A surface that mixes oily patches with hydroxyl groups and charges poses a chemical problem: a binder must cover the nonpolar parts without stranding polar groups away from water. Such a site lies on ribosomal RNA large subunit methyltransferase H from Campylobacterales, approached here by a 65-residue helical minibinder. Every structure and outcome below is computed, so even a believable effect on binding remains a prediction.

Target sequence, possibly one domain of the protein: MKIHIFTISKGADSMFLESSKHYLDSIKGFNVSVEVQDIWTKNVAKAQKADSNVARVSYTQAFSKHLDSKSILLDAGGKKYDSINFAKNLEHCLQNGGAKFFIAGAFGFESNLLKAHNCVSLSDLTLSHSLAKIVLLEQIYRAISIINKHPYHK

Starting binder: SSSNDRRLFREMRDLYRKYVRRHPDEGNEEIRSLRTILELAASADDRRLPRRLMIIALDFMRKNS

Predicted starting complex, target first:
């Protein structure tokens, strides 16, 4: 069972590095692999210096080959889940070919992309990329722990 | 929340203030993350910020103070 996390990020976050490895190793212990891909292209870097719409388009372009109809965009305006319902939703995704999560750059996603995909909110606050990533890993770990302790039918 | 959670929050807030004085770069991604963790922890109606995020933040600031 596989989960992909795609981020618009230069990578290398020393504050959360040890904790990220801990979550990834712990999740792997439940026979679930999480792959994190930090994407930072020349197009993204150039677009950050332009306006916010150009930046948002650059994130969509950077994600384009990974996006599909089952992709989940992390956005403050997305659906909020309690731990039980997040676990149920994640279990359904894993039973249907895995899950893909996307964390946009600083300017967020294009509005047309948000309308076309499932959107999940981790917090009412705007989270930095590295904070959003570690919060997502913690939520996935919690969900997998719930699933293995209390498997849902299906 | 518990008295231990309030003590953890006070420790993080106090260390954050010292840390920011020593690292004055306003665009620092770590500073923004630390500030956001404090804002999450200060949400009294929410019982939200995982205790773990505050522990990670404290460990980072102690190692880099």
């Amino acid at each position: 069972m596989k989960i992909h996390i795609f981020t618009i990020s230069k990578g290398a976050d020393s504050m959360f590095l040890e904790s990220s490895k801990h979550y990834l190793d712990s999740i792997k212990g439940f026979n679930v692999s999480v792959e994190v891909q930090d994407i930072w292209t020349k197009n993204v870097a150039k677009a950050q210096k332009a306006d916010s719409n150009v930046a948002r388009v650059s994130y969509t372009q950077a994600f384009s080959k990974h996006l599909d109809s089952k992709s989940i965009l992390l956005d403050a305006g997305g659906k909020k889940y309690d731990s039980i319902n997040f676990a149920k939703n994640l279990e359904h995704c894993l039973q249907n070919g895995g899950a893909k999560f996307f964390i946009a750059g600083a300017f967020g996603f294009e509005s047309n992309l948000l309308k076309a995909h499932n959107c999940v909110s981790l917090s009412d606050l705007t989270l930095s990329h590295s904070l959003a990533k570690i919060v997502l890993l913690e939520q996935i770990y919690r969900a997998i722990s719930i699933i293995n302790k209390h498997p849902y039918h299906k | 929340s518990s008295s231990n959670d309030r003590r953890l929050f006070r420790e993080m807030r106090d260390l954050y203030r010292k840390y920011v004085r020593r690292h004055p770069d306003e665009g620092n991604e770590e500073i923004r993350s630390l500030r956001t963790i404090l804002e999450l922890a200060a949400s009294a109606d929410d019982r939200r910020l995982p205790r773990r995020l505050m522990i990670i933040a404290l460990d980072f600031m102690r190692k880099n103070s």

At the outset, the binder's second and third helices meet the target's M15, F16, L125 and L131, with polar links to its S128, Y23 and E18. Residues belong to the binder unless assigned to the target. Each trial edits the current lead, initially the starting design, and is judged against it.

## Trial 1: position 59

What does the charge reversal D59K do in helix 3?

Prediction: The effect is neutral. D59 has no lasting target contact, and lysine only grazes the target's E18, probably too loosely for the opposite charges to matter. R52 loses its packing against the target's Y23. The edit is dropped.

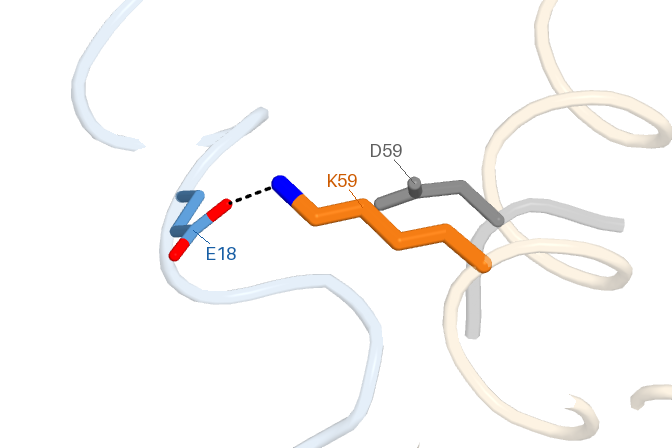
D59K beside the target's E18, with the old side chain in gray, the new one in orange and target residues in blue. Each close-up shows one of several predicted models, with close polar atoms joined by dashes; only those that persist from model to model count as bonds in the text.

## Trial 2: position 45

How does the same reversal fare in a loop, as D45K?

Prediction: The effect is positive, and D45K enters the current lead. Neither side chain holds a target contact, and R52 again leaves the target's Y23, so the contacts do not explain the gain. Longer-range electrostatics may contribute.

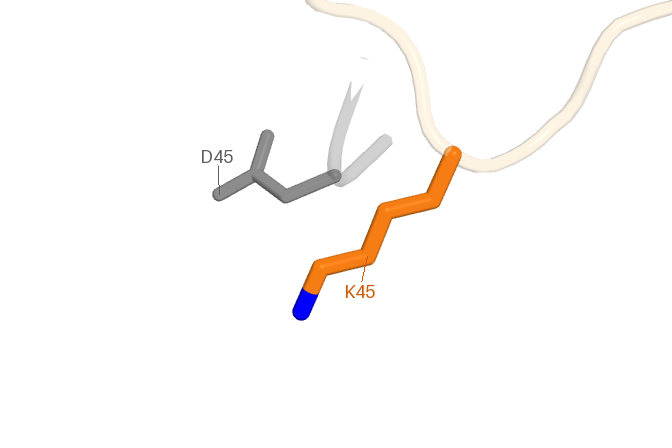
D45K, with the old binder laid onto the new pose and no target residue near enough to draw.

## Trial 3: position 30

What follows when E30D shortens an acid in helix 2?

Prediction: The effect is neutral, and E30 stays. Aspartate rests against the target's M15 as glutamate does, suggesting that either length serves. Neighbouring E29 gains a hydrogen bond to the backbone of the target's S130, without evident benefit.

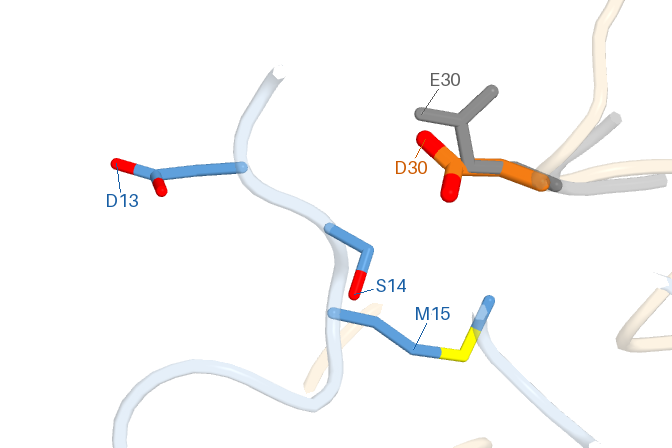
E30D with the target's D13, S14 and M15.

## Trial 4: position 33

What happens when S33N replaces a hydroxyl with an amide in helix 2?

Prediction: The effect is positive, and the edit is kept. Serine lies against the target's F16 and hydrogen-bonds to its S128. Asparagine preserves both interactions and also bonds to the target's S130. The longer amide, both donor and acceptor, seems well suited to bridging these hydroxyls, even though E30 slips off the target's M15.

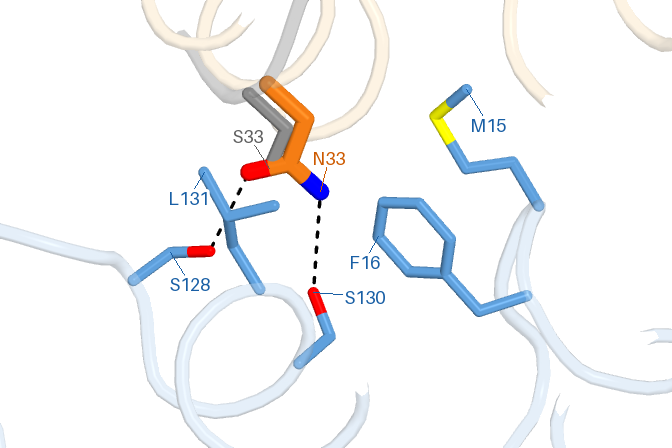
S33N among the target's M15, F16, S128, S130 and L131.

## Trial 5: position 5

Does removing a charge from helix 1 with D5S matter?

Prediction: The effect is neutral. Neither residue engages the target, and although E30 returns to the target's M15, the current lead stands.

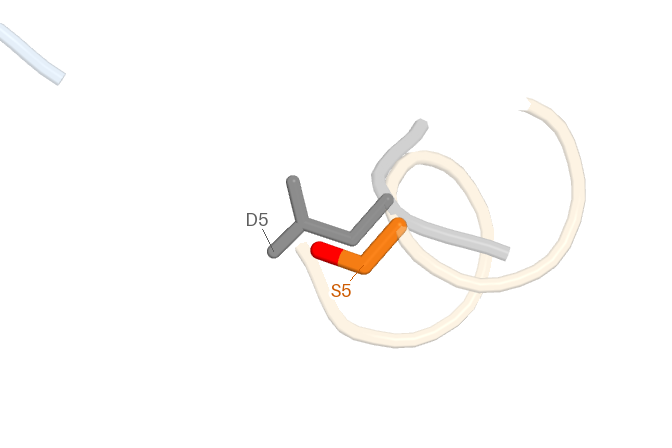
D5S, with no target residue close enough to show.

## Trial 6: position 46

What comes of D46N, which turns a loop acid into an amide?

Prediction: The effect is neutral, and D46 remains. Aspartate forms a salt bridge with the target's R142, whereas asparagine finds no stable partner. The bridge appears dispensable, perhaps because water solvates the separated groups about as well.

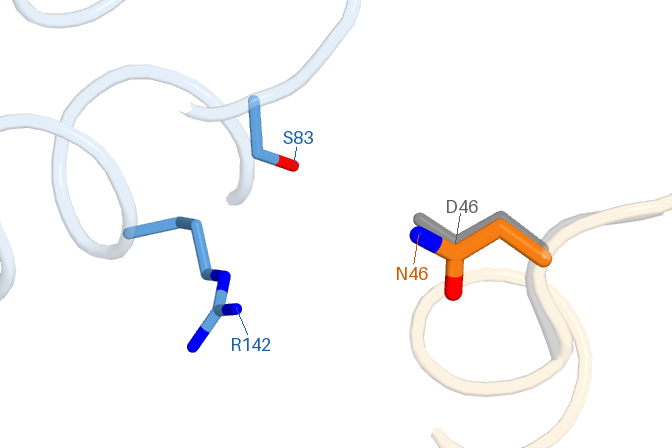
D46N near the target's S83 and R142.

## Trial 7: position 57

How does helix 3 respond to the aromatic ring of A57F?

Prediction: The effect is strongly negative, so alanine stays. A57 just brushes the target's M15, and phenylalanine makes no lasting target contact. I37 separates from the target's F16, and L49 from its V135 and E138, while N33 gains the target's M15 and R52 its S19. The ring probably needs more room than is available and shifts the helices.

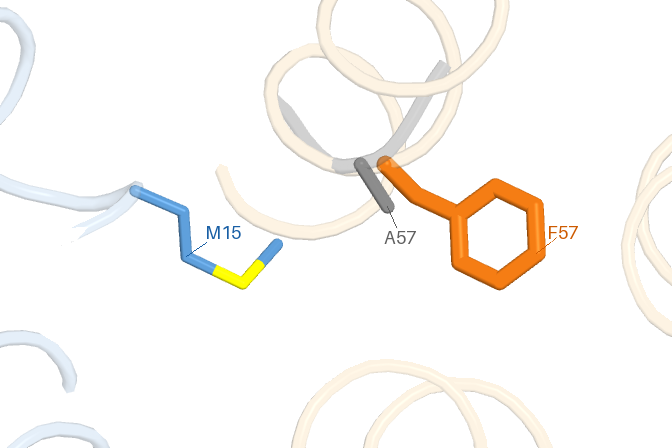
A57F next to the target's M15.

## Trial 8: positions 12 and 40

What do M12L in helix 1 and L40I in helix 2 do together?

Prediction: The effect is negative, and both are discarded. Position 12 is off the interface before and after. L40 sits against the target's L125, but isoleucine, branched nearer the backbone, only skims that residue and the target's L127. N33 gains the target's M15, while I37 loses its F16 and L53 its L131. Looser packing or a change within the binder could be responsible, and this pair cannot distinguish them.

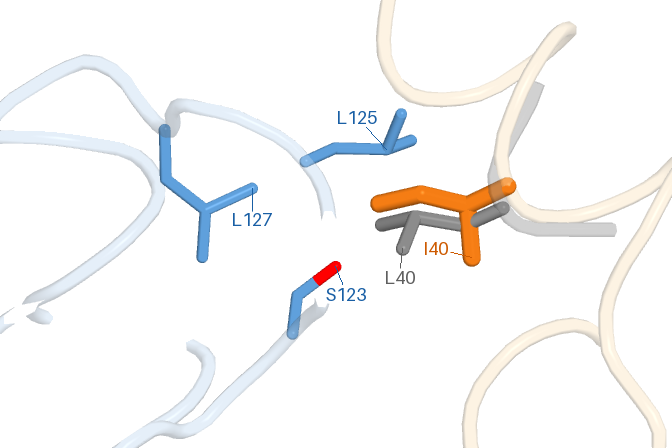
L40I with the target's S123, L125 and L127.

## Trial 9: position 56

What results from placing a charge in helix 3 with I56R?

Prediction: The effect is large and negative, and I56 is retained. Isoleucine lies against the target's F16 and S19. Arginine keeps the serine contact and hydrogen-bonds to the target's S19 and Y23, but abandons its F16. The new bonds apparently cannot repay the lost nonpolar contact and the likely cost of partly burying a charge.

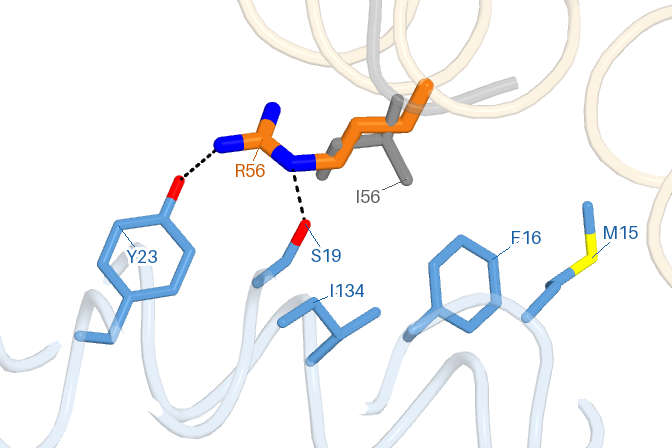
I56R among the target's M15, F16, S19, Y23 and I134.

## Trial 10: positions 40 and 48

How does L40I fare alongside R48L in helix 3?

Prediction: The effect is neutral, and neither is adopted. Isoleucine again trades firm contact with the target's L125 for glancing ones, and L53 leaves the target's L131. R48 lies against the target's R142 despite their like charges; leucine keeps that contact without the repulsion and reaches the target's Y152. The edits may offset each other, or both may matter little.

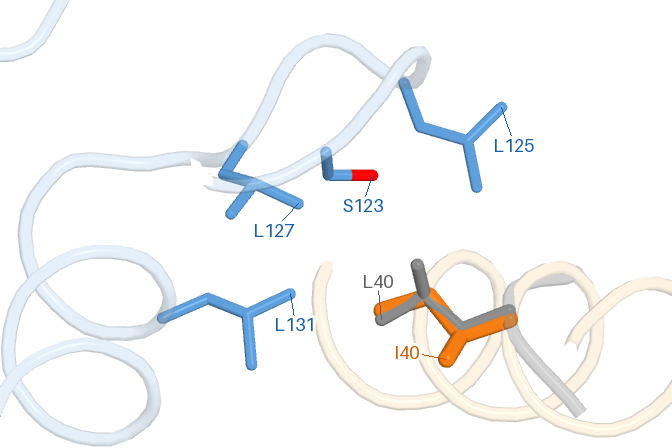
L40I near the target's S123, L125, L127 and L131.

## Trial 11: positions 37 and 60

What is the outcome of I37M in helix 2 with F60Q in helix 3?

Prediction: A strongly negative effect rules out the pair. Methionine keeps isoleucine's contacts with the target's F16 and L131, and glutamine, like phenylalanine, meets its M15. E30 and N33 gain that methionine too, but N33 loses the target's F16 and L53 its L131. A flexible chain and a polar amide may cover this oily patch less well, though their separate effects are unknown.

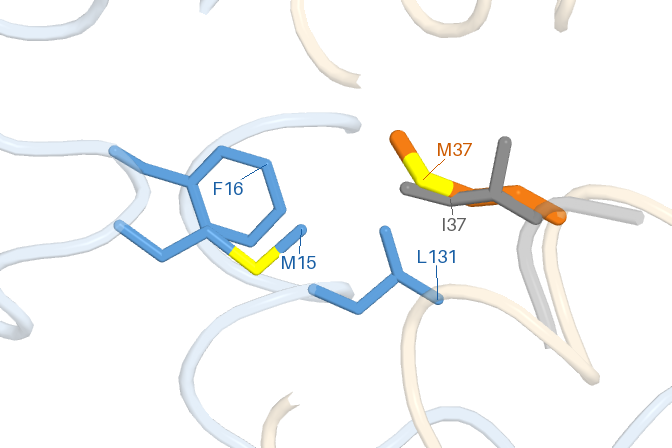
I37M with the target's M15, F16 and L131.

## Trial 12: positions 16 and 48

What if R48L is paired with Y16F in the binder's helix 1?

Prediction: The effect is neutral, leaving the current lead unchanged. The binder's position 16 has no steady target contact with either ring. Leucine again replaces arginine against the target's R142, so relieving that repulsion seems to offer little.

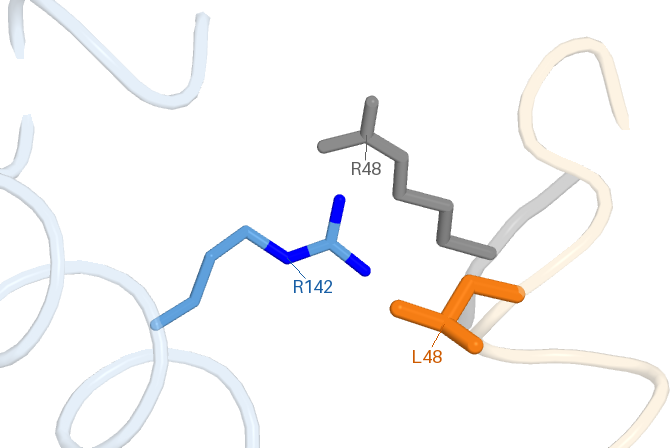
R48L beside the target's R142.

## Trial 13: position 57

How does the small branched side chain of A57V fare?

Prediction: The effect is neutral, and the edit is set aside. Valine turns alanine's light touch on the target's M15 into real packing, and F60 reaches the target's S14, but N33 and I37 both lose its F16. Together with A57F, this suggests room for modest growth only.

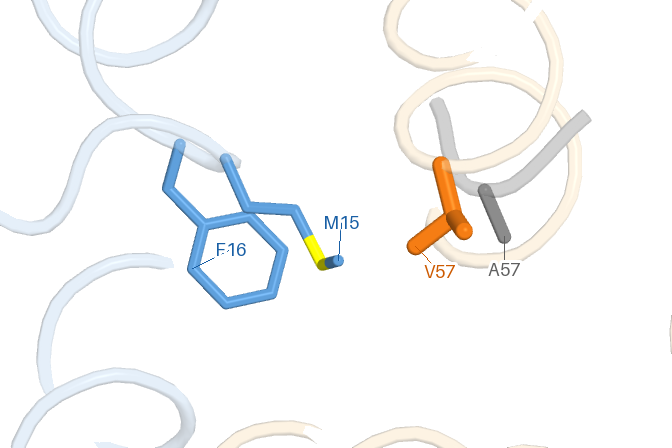
A57V with the target's M15 and F16.

## Trial 14: positions 50 and 61

What do P50A and M61L, both in helix 3, bring?

Prediction: Their effect is positive, and both join the current lead. Neither position holds a target contact before or after. Elsewhere, E30 regains the target's M15, K45 forms a salt bridge with its D124, and R48 forms one with its E138. Alanine and leucine both favor helices, so the pair may position the binding face better, but neither can take the credit alone.

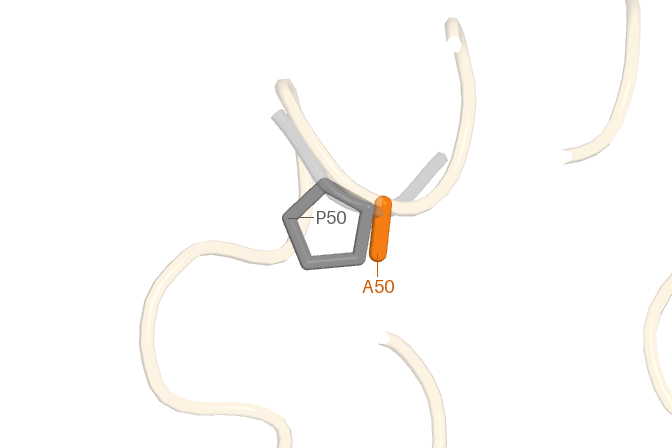
P50A, with no target residue within drawing range.

## Trial 15: positions 48 and 60

What happens with R48E and F60Y together?

Prediction: The effect is neutral, so neither is carried forward. Glutamate gives up arginine's salt bridge to the target's E138 and barely reaches that residue or its R142. With both charges nearby, either sign plausibly meets attraction and repulsion. Tyrosine preserves an aromatic ring against the target's M15.

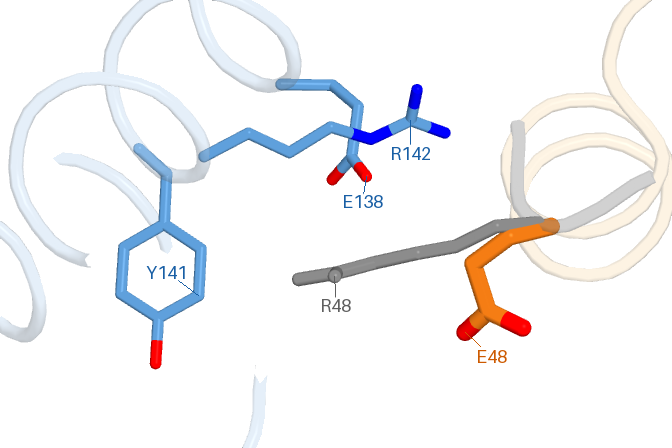
R48E near the target's E138, Y141 and R142.

## Trial 16: position 37

How does helix 2 respond to I37P?

Prediction: The effect is sharply negative, and I37 stays. Isoleucine contacts the target's F16, whereas proline holds no target contact. The D46 and R48 salt bridges also vanish, as does L49's contact with the target's E138, though N33 gains its L131 and L53 its V135. Proline lacks a backbone NH and probably distorts the helix as well as removing packing.

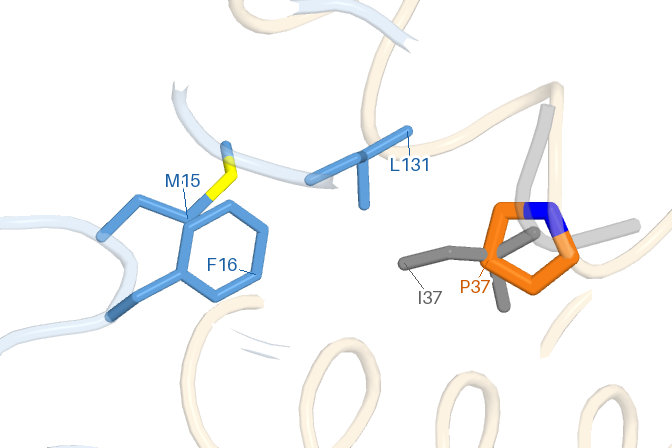
I37P with the target's M15, F16 and L131.

## Trial 17: positions 30 and 53

What follows from E30I in helix 2 combined with L53Y in helix 3?

Prediction: The effect is strongly negative, and both are rejected. Position 30 loses the target's M15. Tyrosine keeps leucine's contact with the target's L131, adds its I134 and V135, and hydrogen-bonds to its E138 and I134 backbone. New contacts appear elsewhere too, but I37 leaves the target's F16 and the D46 and R48 salt bridges break. The ring may force a poorer overall fit, although E30I could share the blame.

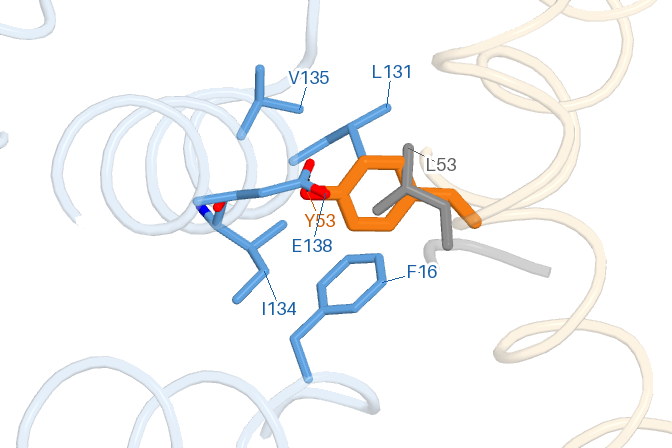
L53Y among the target's F16, L131, I134, V135 and E138.

## Trial 18: positions 39 and 60

What do E39M in helix 2 and F60P in helix 3 produce?

Prediction: The result is a large negative effect, and the current lead holds. Position 39 only grazes the target's L125 either way. Proline still meets the target's M15, and I56 and L53 gain contacts, but I37 loses the target's F16, D46 its R142 and L49 its E138. Replacing a broad ring with a helix breaker is the likelier cause, though it is not tested alone.

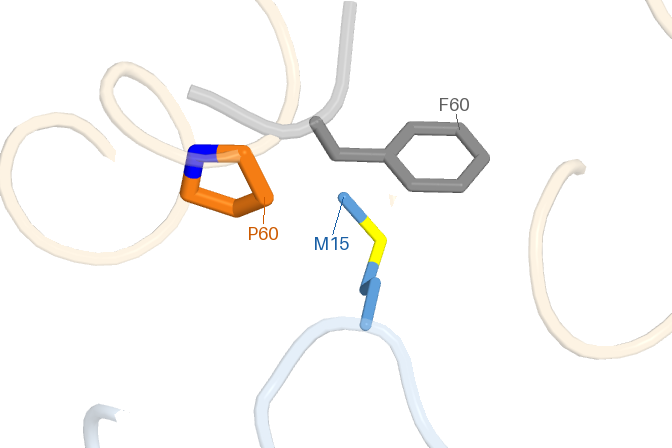
F60P beside the target's M15.

## Trial 19: positions 40 and 48

How do L40A and R48Y fare together?

Prediction: The effect is negative, and neither is kept. Alanine scarcely reaches the target's L125, while tyrosine rests against its R142 but cannot form arginine's salt bridge to its E138. L53 gains the target's V135, and I37 loses its F16. Since position 48 accepts other replacements, lost bulk at position 40 is a plausible but unproven cause.

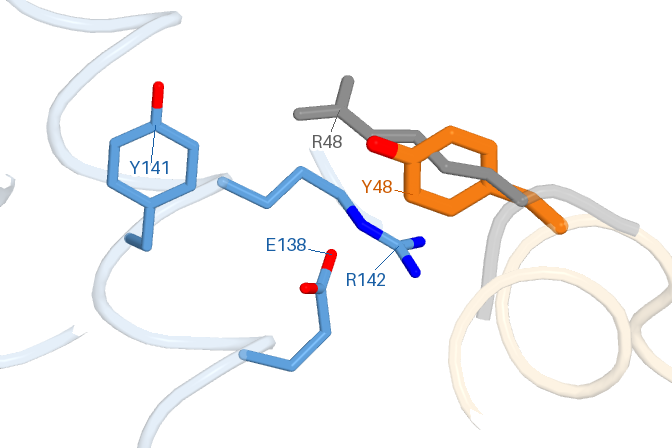
R48Y near the target's E138, Y141 and R142.

## What the target wants

The best design overall comes from trial 14 and carries S33N, D45K, P50A and M61L. It is predicted to be far better than the start, with a confidently modelled interface.

Final binder: SSSNDRRLFREMRDLYRKYVRRHPDEGNEEIRNLRTILELAASAKDRRLARRLMIIALDFLRKNS

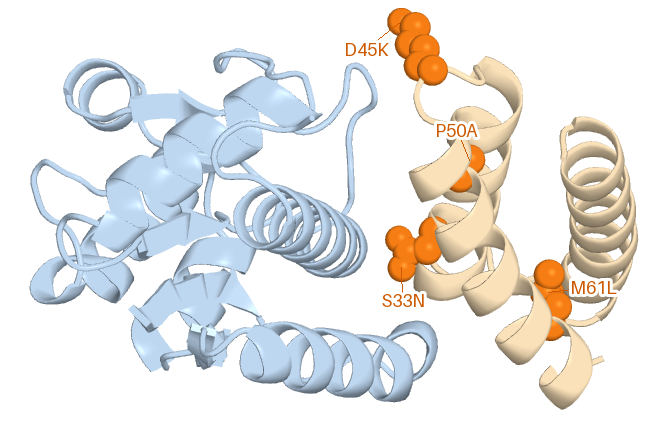
The whole final complex, with the target in pale blue, the binder in pale orange and side chains that differ from the start as orange spheres.

The predictions favor a nonpolar centre: I37 and I56 against the target's F16, L34 and F60 against its M15, L53 against its L131, and L40 against its L125. They favor branched aliphatic side chains at 37, 53 and 56, an aromatic ring at 60, leucine-sized bulk at 40 and a small residue at 57, though the evidence at 40, 53 and 60 comes from paired edits.

Around that centre, they favor asparagine at 33 to bridge the target's S128 and S130, lysine at 45 near its D124, and alanine at 50 together with leucine at 61. Charges at 46, 48 and 59 appear more negotiable. The predictions disfavor proline in the binding helices, arginine at 56, a large ring at 57, and extra hydrogen bonds gained at the expense of nonpolar fit.